A binder for this site on large ribosomal subunit protein uL23 faces a mixed chemical problem. Hydrophobic side chains on a helix and the adjoining strands lie among lysines and arginines, so covering the nonpolar surface also means accommodating positive charge.

Target sequence: MGIIIKPLVTEKMTAITEKLNRFGFIVRPEANKLEIKSEIEALYNVTVVDVNTVRYSGKNKSRYTKTGLISGRTNAYKKAIVTLKEGDTIDFYSNI

Starting minibinder, 63 residues: DSEELFDDLDDLMDKAMDIIAVLIKLSEENGLLSLKTLSAMFDRAMKPISAANDAVEAEEEQQ

Predicted starting complex, target first:
């Protein structure tokens, strides 16, 4: 519990969610696919058939800035794209 | 070193998602691509990226 930080909500992800029924999540960088699958299934009472992940290592602060603060990484996190069984969906408002 | 690979994979996923989002919008306008086809294209883009990310993570954890 607690590996899912928040939904991944961007304009491109919203289109994919609405049309293809794939759901994006921001999760802790140390989470693996099995943990992500289990957490989502428990939280939303759905069946997850696939999880695709990529770790974000904080690249947006690795460049020169006008402040000169580039030695540290920004918050690392993992993007998870979850594919549900046909007929399943995640409804943030009706289950919680 | 591995940080560059993670950044490249994240960028690649974002670009793939951009392309699929555009195809979804075009399909809504003209109906040329089915949802089944769009889903297959999405999965074909995401799975290799995710697998590469998994491999890099496994290498990193072995150290």
């Amino acid at each position: 519990m607690g590996i899912i930080i928040k939904p991944l909500v961007t304009e491109k992800m919203t289109a994919i969610t609405e049309k293809l029924n794939r759901f994006g999540f921001i999760v802790r960088p140390e989470a693996n696919k099995l943990e992500i699958k289990s957490e989502i299934e428990a939280l939303y009472n759905v069946t997850v058939v696939d999880v695709n992940t990529v770790r974000y290592s904080g690249k947006n602060k690795s460049r020169y800035t006008k402040t000169g603060l580039i030695s540290g990484r920004t918050n690392a996190y993992k993007k998870a794209i979850v594919t549900l069984k046909e007929g399943d969906t995640i409804d943030f408002y009706s289950n919680i | 070193d591995s940080e560059e690979l993670f950044d490249d994979l994240d960028d690649l996923m974002d670009k793939a998602m951009d392309i699929i989002a555009v195809l979804i919008k075009l399909s809504e306008e003209n109906g040329l691509l089915s949802l089944k086809t769009l889903s297959a294209m999405f999965d074909r883009a995401m799975k290799p990226i995710s697998a590469a990310n998994d491999a890099v993570e496994a290498e990193e954890e072995q150290q």

The binder presents two helices. Its Met13, Met17, Ile24 and Phe42 cover a surface that includes target Ile16, Leu20, Val54 and Ile81, while its acidic residues pair with the surrounding basic groups. All structures and outcomes described here are computed predictions, and none is an experimental measurement. Each variant is built on and compared with the working design, the best sequence up to that point.

## Variant 1

D7H/D11G is predicted to be neutral. In binder helix 1, Asp7 hydrogen-bonds to target Ser57 and lies against Lys59, whereas His7 only grazes target Tyr56. Position 11 has no persistent target contact with either residue. The Asp7 contacts appear dispensable, and the starting sequence remains the working design.

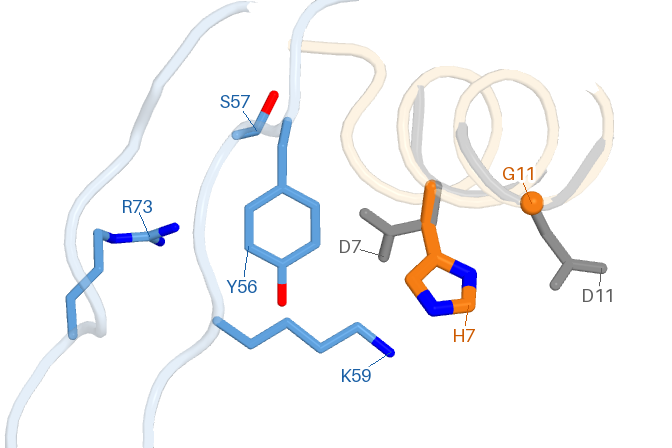
D7H/D11G near target Tyr56, Ser57 and Lys59, with old side chains in gray, new ones in orange and target residues in blue. The close-ups each come from a single predicted structure, whose polar contacts are dashed; the text counts only contacts that most of the models share.

## Variant 2

L35E/S39L scores about level with the working design and is not retained. In helix 2, Leu39 rests against target Leu20 and Arg22, which serine hardly reaches, while Glu35 stays as peripheral as Leu35. The added packing brings no net predicted gain.

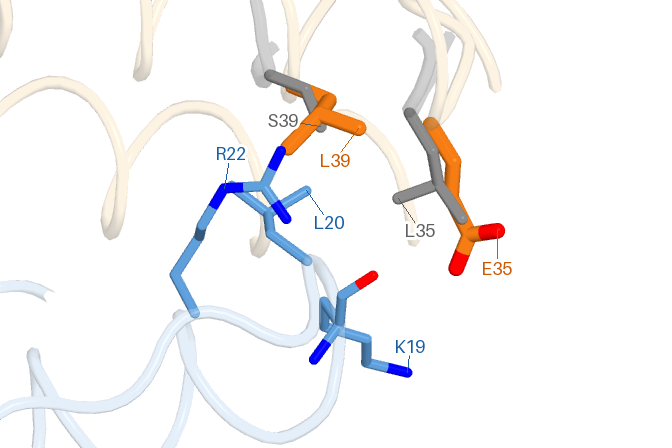
S39L and L35E beside target Lys19, Leu20 and Arg22.

## Variant 3

D10W/D14Y/L38I/S50L scores far below the working design. The replacements remove both carboxylates paired with target Lys79, along with the Ser50 hydroxyl at a position that hydrogen-bonds to target Lys33 and the Thr53 backbone. The binder cannot be placed reliably, so the new contacts are unknown and no single cause can be assigned.

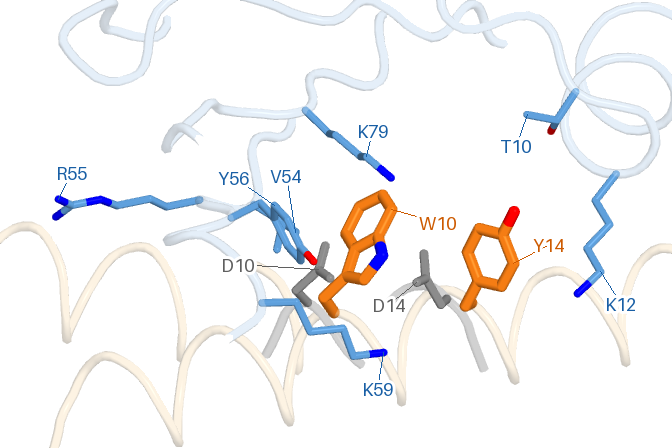
D10W/D14Y with target Lys12, Val54, Tyr56 and Lys79.

## Variant 4

With E3S/S39T/F42R, computed binding goes down sharply, and no dependable complex emerges. Binder Phe42 normally sits among target Ile16, Leu20, Arg22 and Ile81. Arginine would bring charge into this largely nonpolar patch beside another cation, a plausible penalty, although the Glu3 salt bridge to target Arg73 is also removed.

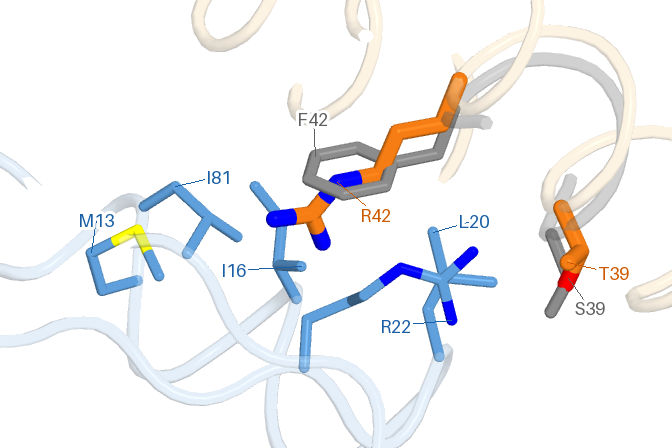
F42R/S39T with target Ile16, Leu20, Arg22 and Ile81.

## Variant 5

D14Q/M46H leaves computed binding essentially unchanged and is set aside. Gln14 gives up the salt bridge to target Lys79. His46 keeps methionine's contact with target Asn52, adds a hydrogen bond to it and reaches Ile81, while binder Ser50 loses its bond to target Lys33. Gains and losses may cancel.

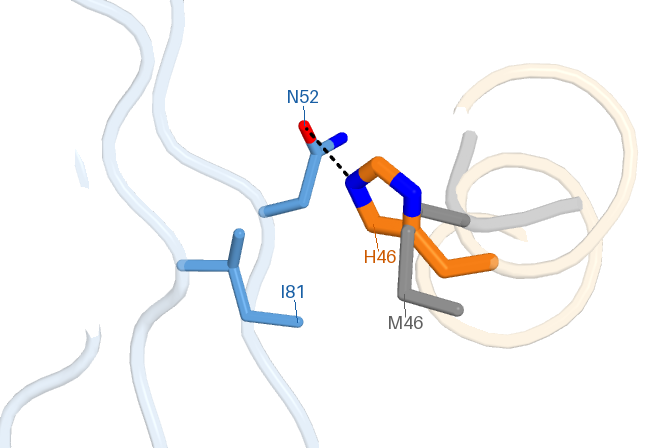
M46H beside target Asn52 and Ile81.

## Variant 6

I24Y/D43Q/S50L/N53S is predicted to be strongly deleterious, leaving the binding mode unresolved. In the working design, Ile24 fits against target Ile16, Lys19 and Leu20, Asp43 pairs with target Arg22, and Ser50 and Asn53 hydrogen-bond to the target's strand backbone. Disturbing both the helical patch and the strand may be more than the interface can absorb.

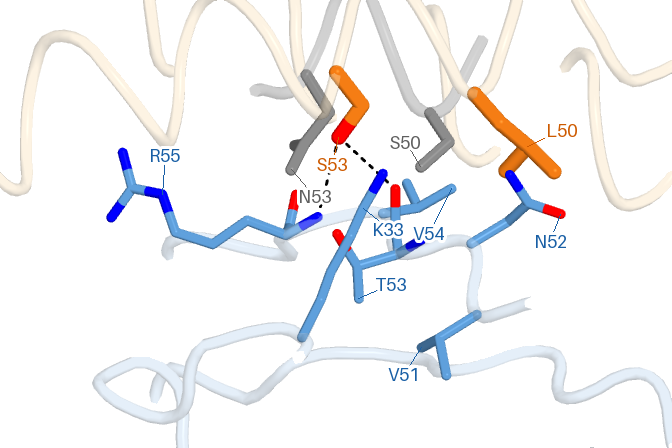
S50L/N53S with target Lys33, Asn52, Thr53 and Arg55.

## Variant 7

With F6Q/I24R, the modelled interface deteriorates. Gln6 hydrogen-bonds to target Arg55 but lacks phenylalanine's contact with Ser57. Arg24 bonds to the backbone of target Ala15 and abandons Ile16 and Leu20. The new polar contacts probably fail to repay the lost nonpolar packing.

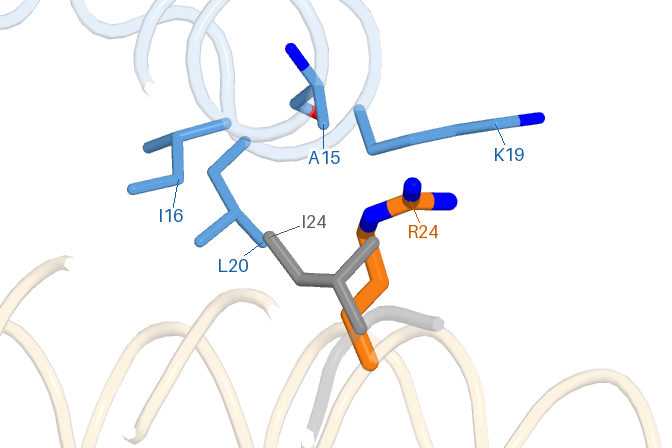
I24R with target Ala15, Ile16, Lys19 and Leu20.

## Variant 8

D10F/M17V/K47N is computed to be neutral and is not kept. Phe10 trades a salt bridge for packing against target Val54, Tyr56, Tyr77 and Lys79, suggesting that a ring fits here. The shorter Val17 loses target Ile16, and Asn47 exchanges an ion pair with target Asp50 for a hydrogen bond to Asn52.

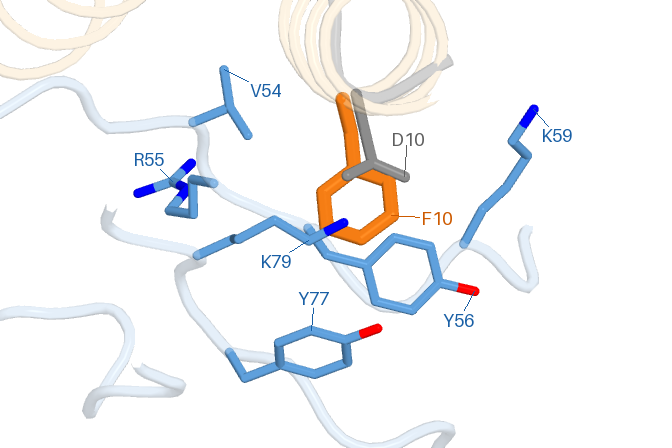
D10F among target Val54, Tyr56, Tyr77 and Lys79.

## Variant 9

E3D/K47R/A58E scores on a par with the working design, which stays in place. Asp3 loses the salt bridge to target Arg73, Arg47 preserves the one to target Asp50, and Glu58 finds no lasting partner. The ion pair at binder position 3 seems to contribute little.

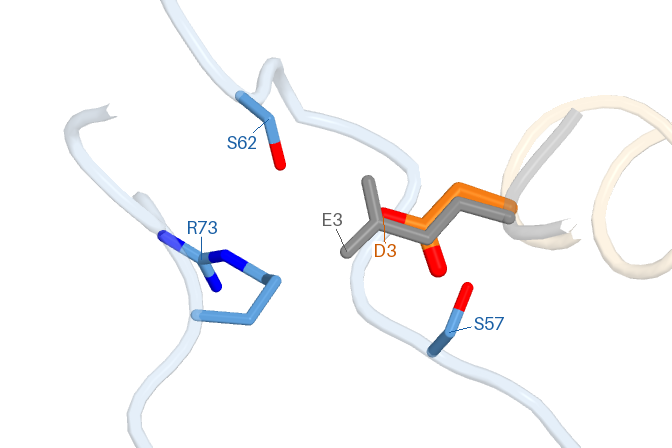
E3D near target Ser57, Ser62 and Arg73.

## Variant 10

D7N/M17I/L35Y scores above the working design. Asn7 lies against target Tyr56 and hydrogen-bonds to the backbone of Ser57 and Gly58, perhaps because an amide can donate as well as accept. Ile17 contacts target Lys12 and Met13, and Tyr35 covers target Lys19 and Leu20, which leucine only brushes. Any of these could contribute, and all three replacements are carried forward.

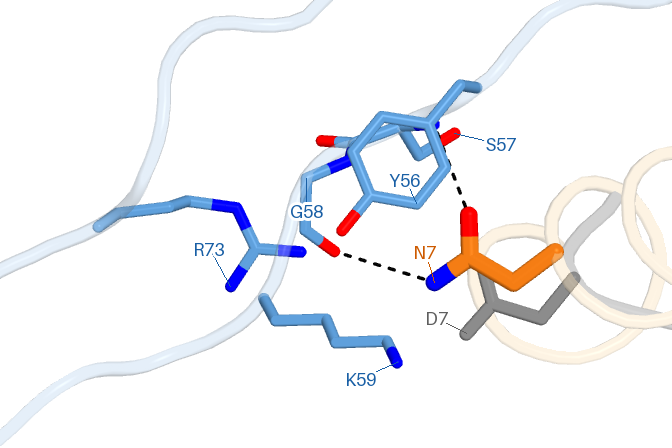
D7N beside target Tyr56, Ser57 and Gly58.

## Variant 11

M13I/I24E is computed to be unfavorable. Binder Ile13 retains target Val54 but loses Ile81. Glu24 keeps only target Lys19, giving up Ala15, Ile16 and Leu20. Both replacements reduce hydrophobic coverage, the likely source of the penalty.

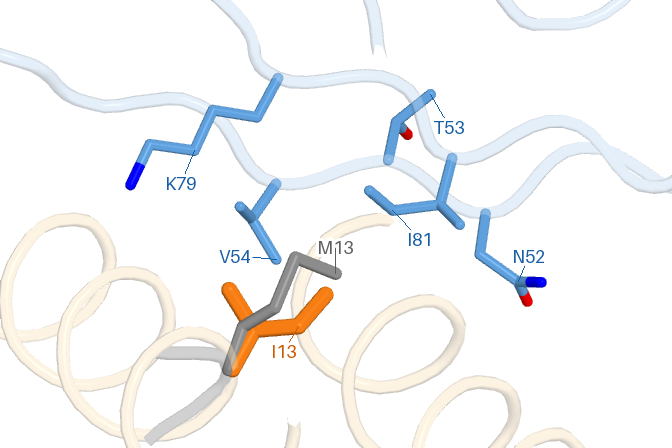
Binder M13I with target Val54, Lys79 and Ile81.

## Variant 12

For F6Y/M13S/D18E/E57K, computed binding goes down. Tyr6 and Glu18 maintain contact with target Arg55 and Lys12, respectively. Ser13 hydrogen-bonds to target Lys79 but no longer covers Val54 and Ile81, and Lys57 puts a like charge beside target Lys78 in place of a salt bridge. These last two changes are the more plausible liabilities.

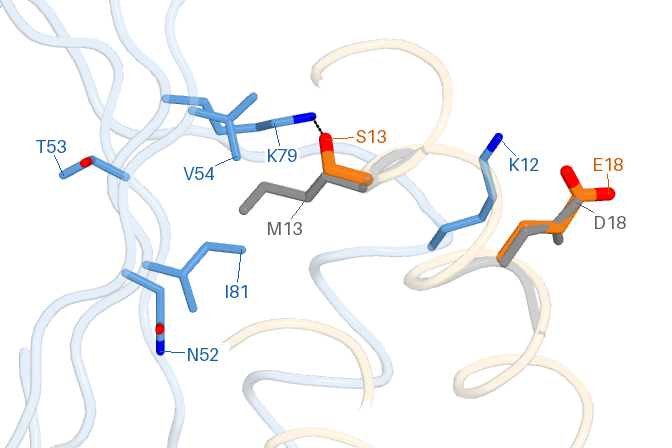
Binder M13S/D18E with target Lys12, Val54, Lys79 and Ile81.

## Variant 13

With I17Y/I24W/L38Y/D54N, the modelled interface deteriorates severely, and the binder's placement becomes uncertain. Aliphatic residues facing the target helix from Lys12 to Leu20 all become bulky aromatics, and Asn54 cannot form aspartate's salt bridge to target Lys33. Crowding is a reasonable inference, though no reliable structure confirms it.

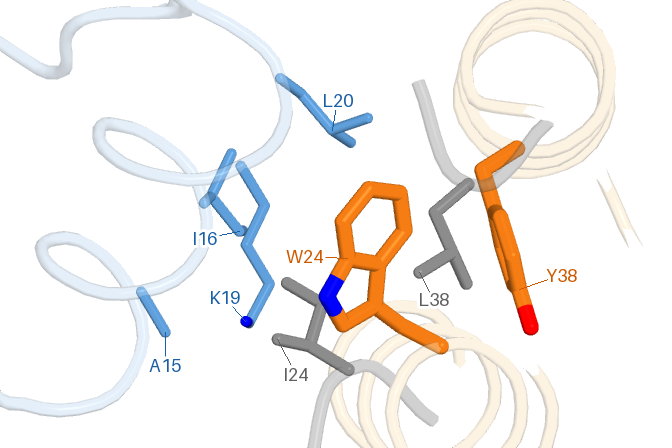
I24W/L38Y with target Ala15, Ile16, Lys19 and Leu20.

## Variant 14

E3D/S39Y/F42D/D54N is predicted to be deleterious. Asp42 pairs with target Arg22 but loses the phenyl ring's contacts with Ile16 and Ile81. Asn54 swaps the salt bridge to target Lys33 for a hydrogen bond to Thr53. Asp3 still reaches target Arg73, and Tyr39 engages target Leu20, Arg22 and Thr83, apparently without offsetting the losses.

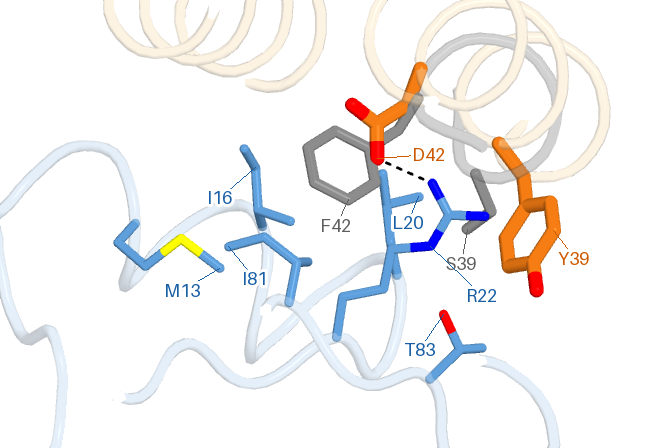
F42D/S39Y with target Ile16, Leu20, Arg22, Ile81 and Thr83.

## Variant 15

With D10H/I20T/I49L/N53T, computed binding goes up, and all four replacements enter the working design. His10 gives up the salt bridge to target Lys79 and nestles among Val54, Tyr56 and Tyr77, hydrogen-bonding to the last. Thr20 still touches target Ile16, Leu49 skims the strand, and binder Thr53 keeps its packing but loses the backbone bond to target Arg55. Binder Lys25 also gains a salt bridge to target Glu11. A polar ring may suit the tyrosine patch, but its effect is not isolated.

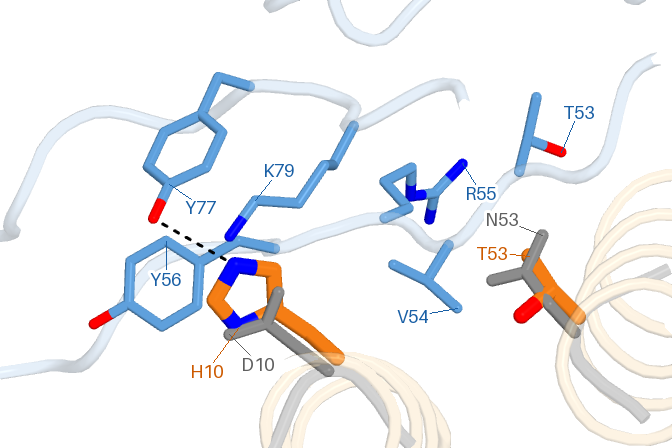
Binder D10H/N53T with target Thr53, Val54, Tyr56 and Tyr77.

## Variant 16

E3A/S39A/A51E makes no appreciable difference to computed binding and is not adopted. Ala3 forfeits the salt bridge to target Arg73, Ala39 contacts target Leu20, and Glu51 has no stable target partner. The charge at binder position 3 again appears optional.

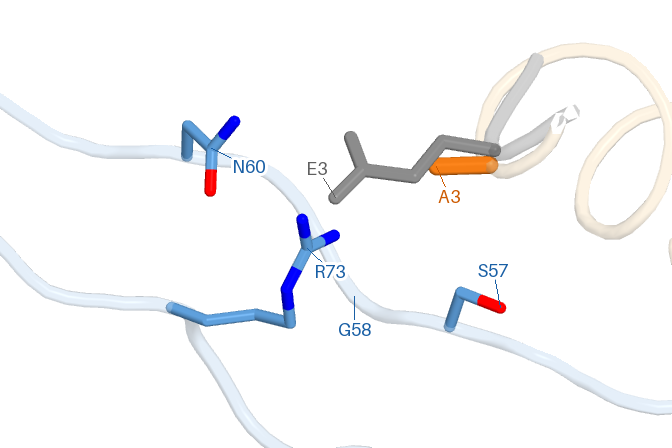
E3A near target Ser57, Gly58 and Arg73.

## Variant 17

D1S/S2F is predicted to be beneficial, and both replacements are retained. Neither position, at the binder's N-terminus and the start of helix 1, contacts the target consistently before or after. The contacts do not explain this gain.

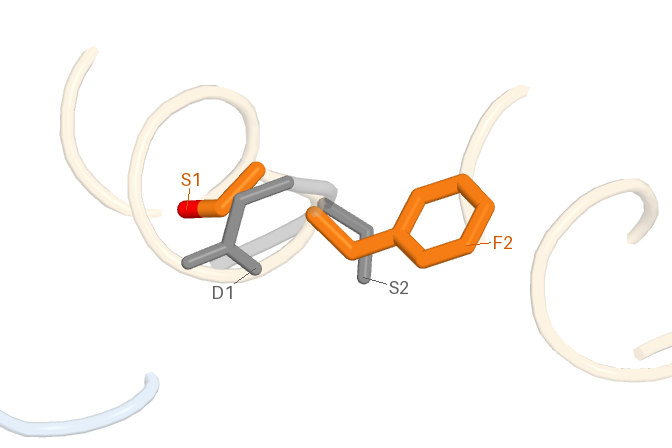
D1S/S2F, with no target residue close enough to be drawn.

## Variant 18

L9S/H10L/D14Y/S50H is computed to be highly unfavorable and yields no trustworthy bound arrangement. It removes the His10 ring from target Tyr56 and Tyr77, the Asp14 charge from target Lys79, and the small Ser50 hydroxyl from beside the target strand. Binder Leu9 has only marginal contact to lose. The combined losses could account for the result, but their shares cannot be separated.

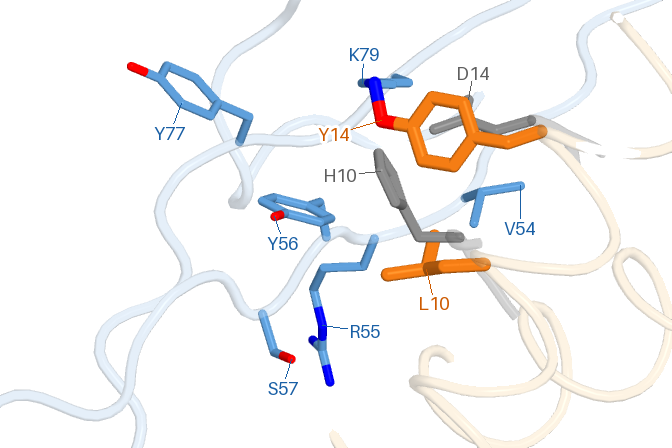
H10L/D14Y with target Val54, Tyr56, Tyr77 and Lys79.

## The resulting design

The best design is variant 17, which carries D1S/S2F/D7N/D10H/M17I/I20T/L35Y/I49L/N53T. It scores far above the starting sequence, and its interface is predicted with confidence.

Final sequence: SFEELFNDLHDLMDKAIDITAVLIKLSEENGLLSYKTLSAMFDRAMKPLSAATDAVEAEEEQQ

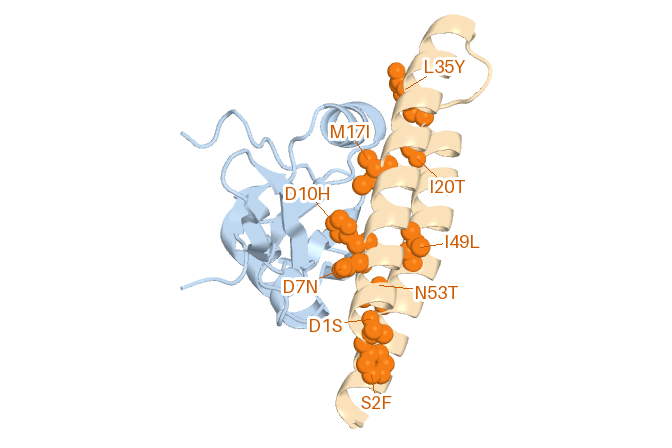
The final complex, with the target in pale blue, the binder in pale orange and side chains that differ from the start as orange spheres.

## What the predictions favor

The predictions favor a hydrophobic center: binder Met13 on target Val54 and Ile81, Ile24 on target Ile16 and Leu20, and Phe42 between target Ile16 and Ile81. They also favor a small hydrogen-bonding residue at binder position 50, next to the target strand. Every variant altering one of these positions scores lower, although always with other replacements present.

Around that center, the favored binder combinations place an amide at position 7 against the target's loop backbone, histidine at 10 among its tyrosines, and isoleucine at 17 and tyrosine at 35 along its helix. Acidic binder residues at 43, 54 and 57 complement the basic rim and are lost only in lower-scoring variants, whereas the salt bridges from positions 3 and 14 can be given up in neutral ones.

The changes to avoid in the binder, as far as these combined replacements show, are charge at 24 or 42, large aromatics at 14 or 24, shorter side chains at 13, bulk at 50, and a positive charge facing target Lys78.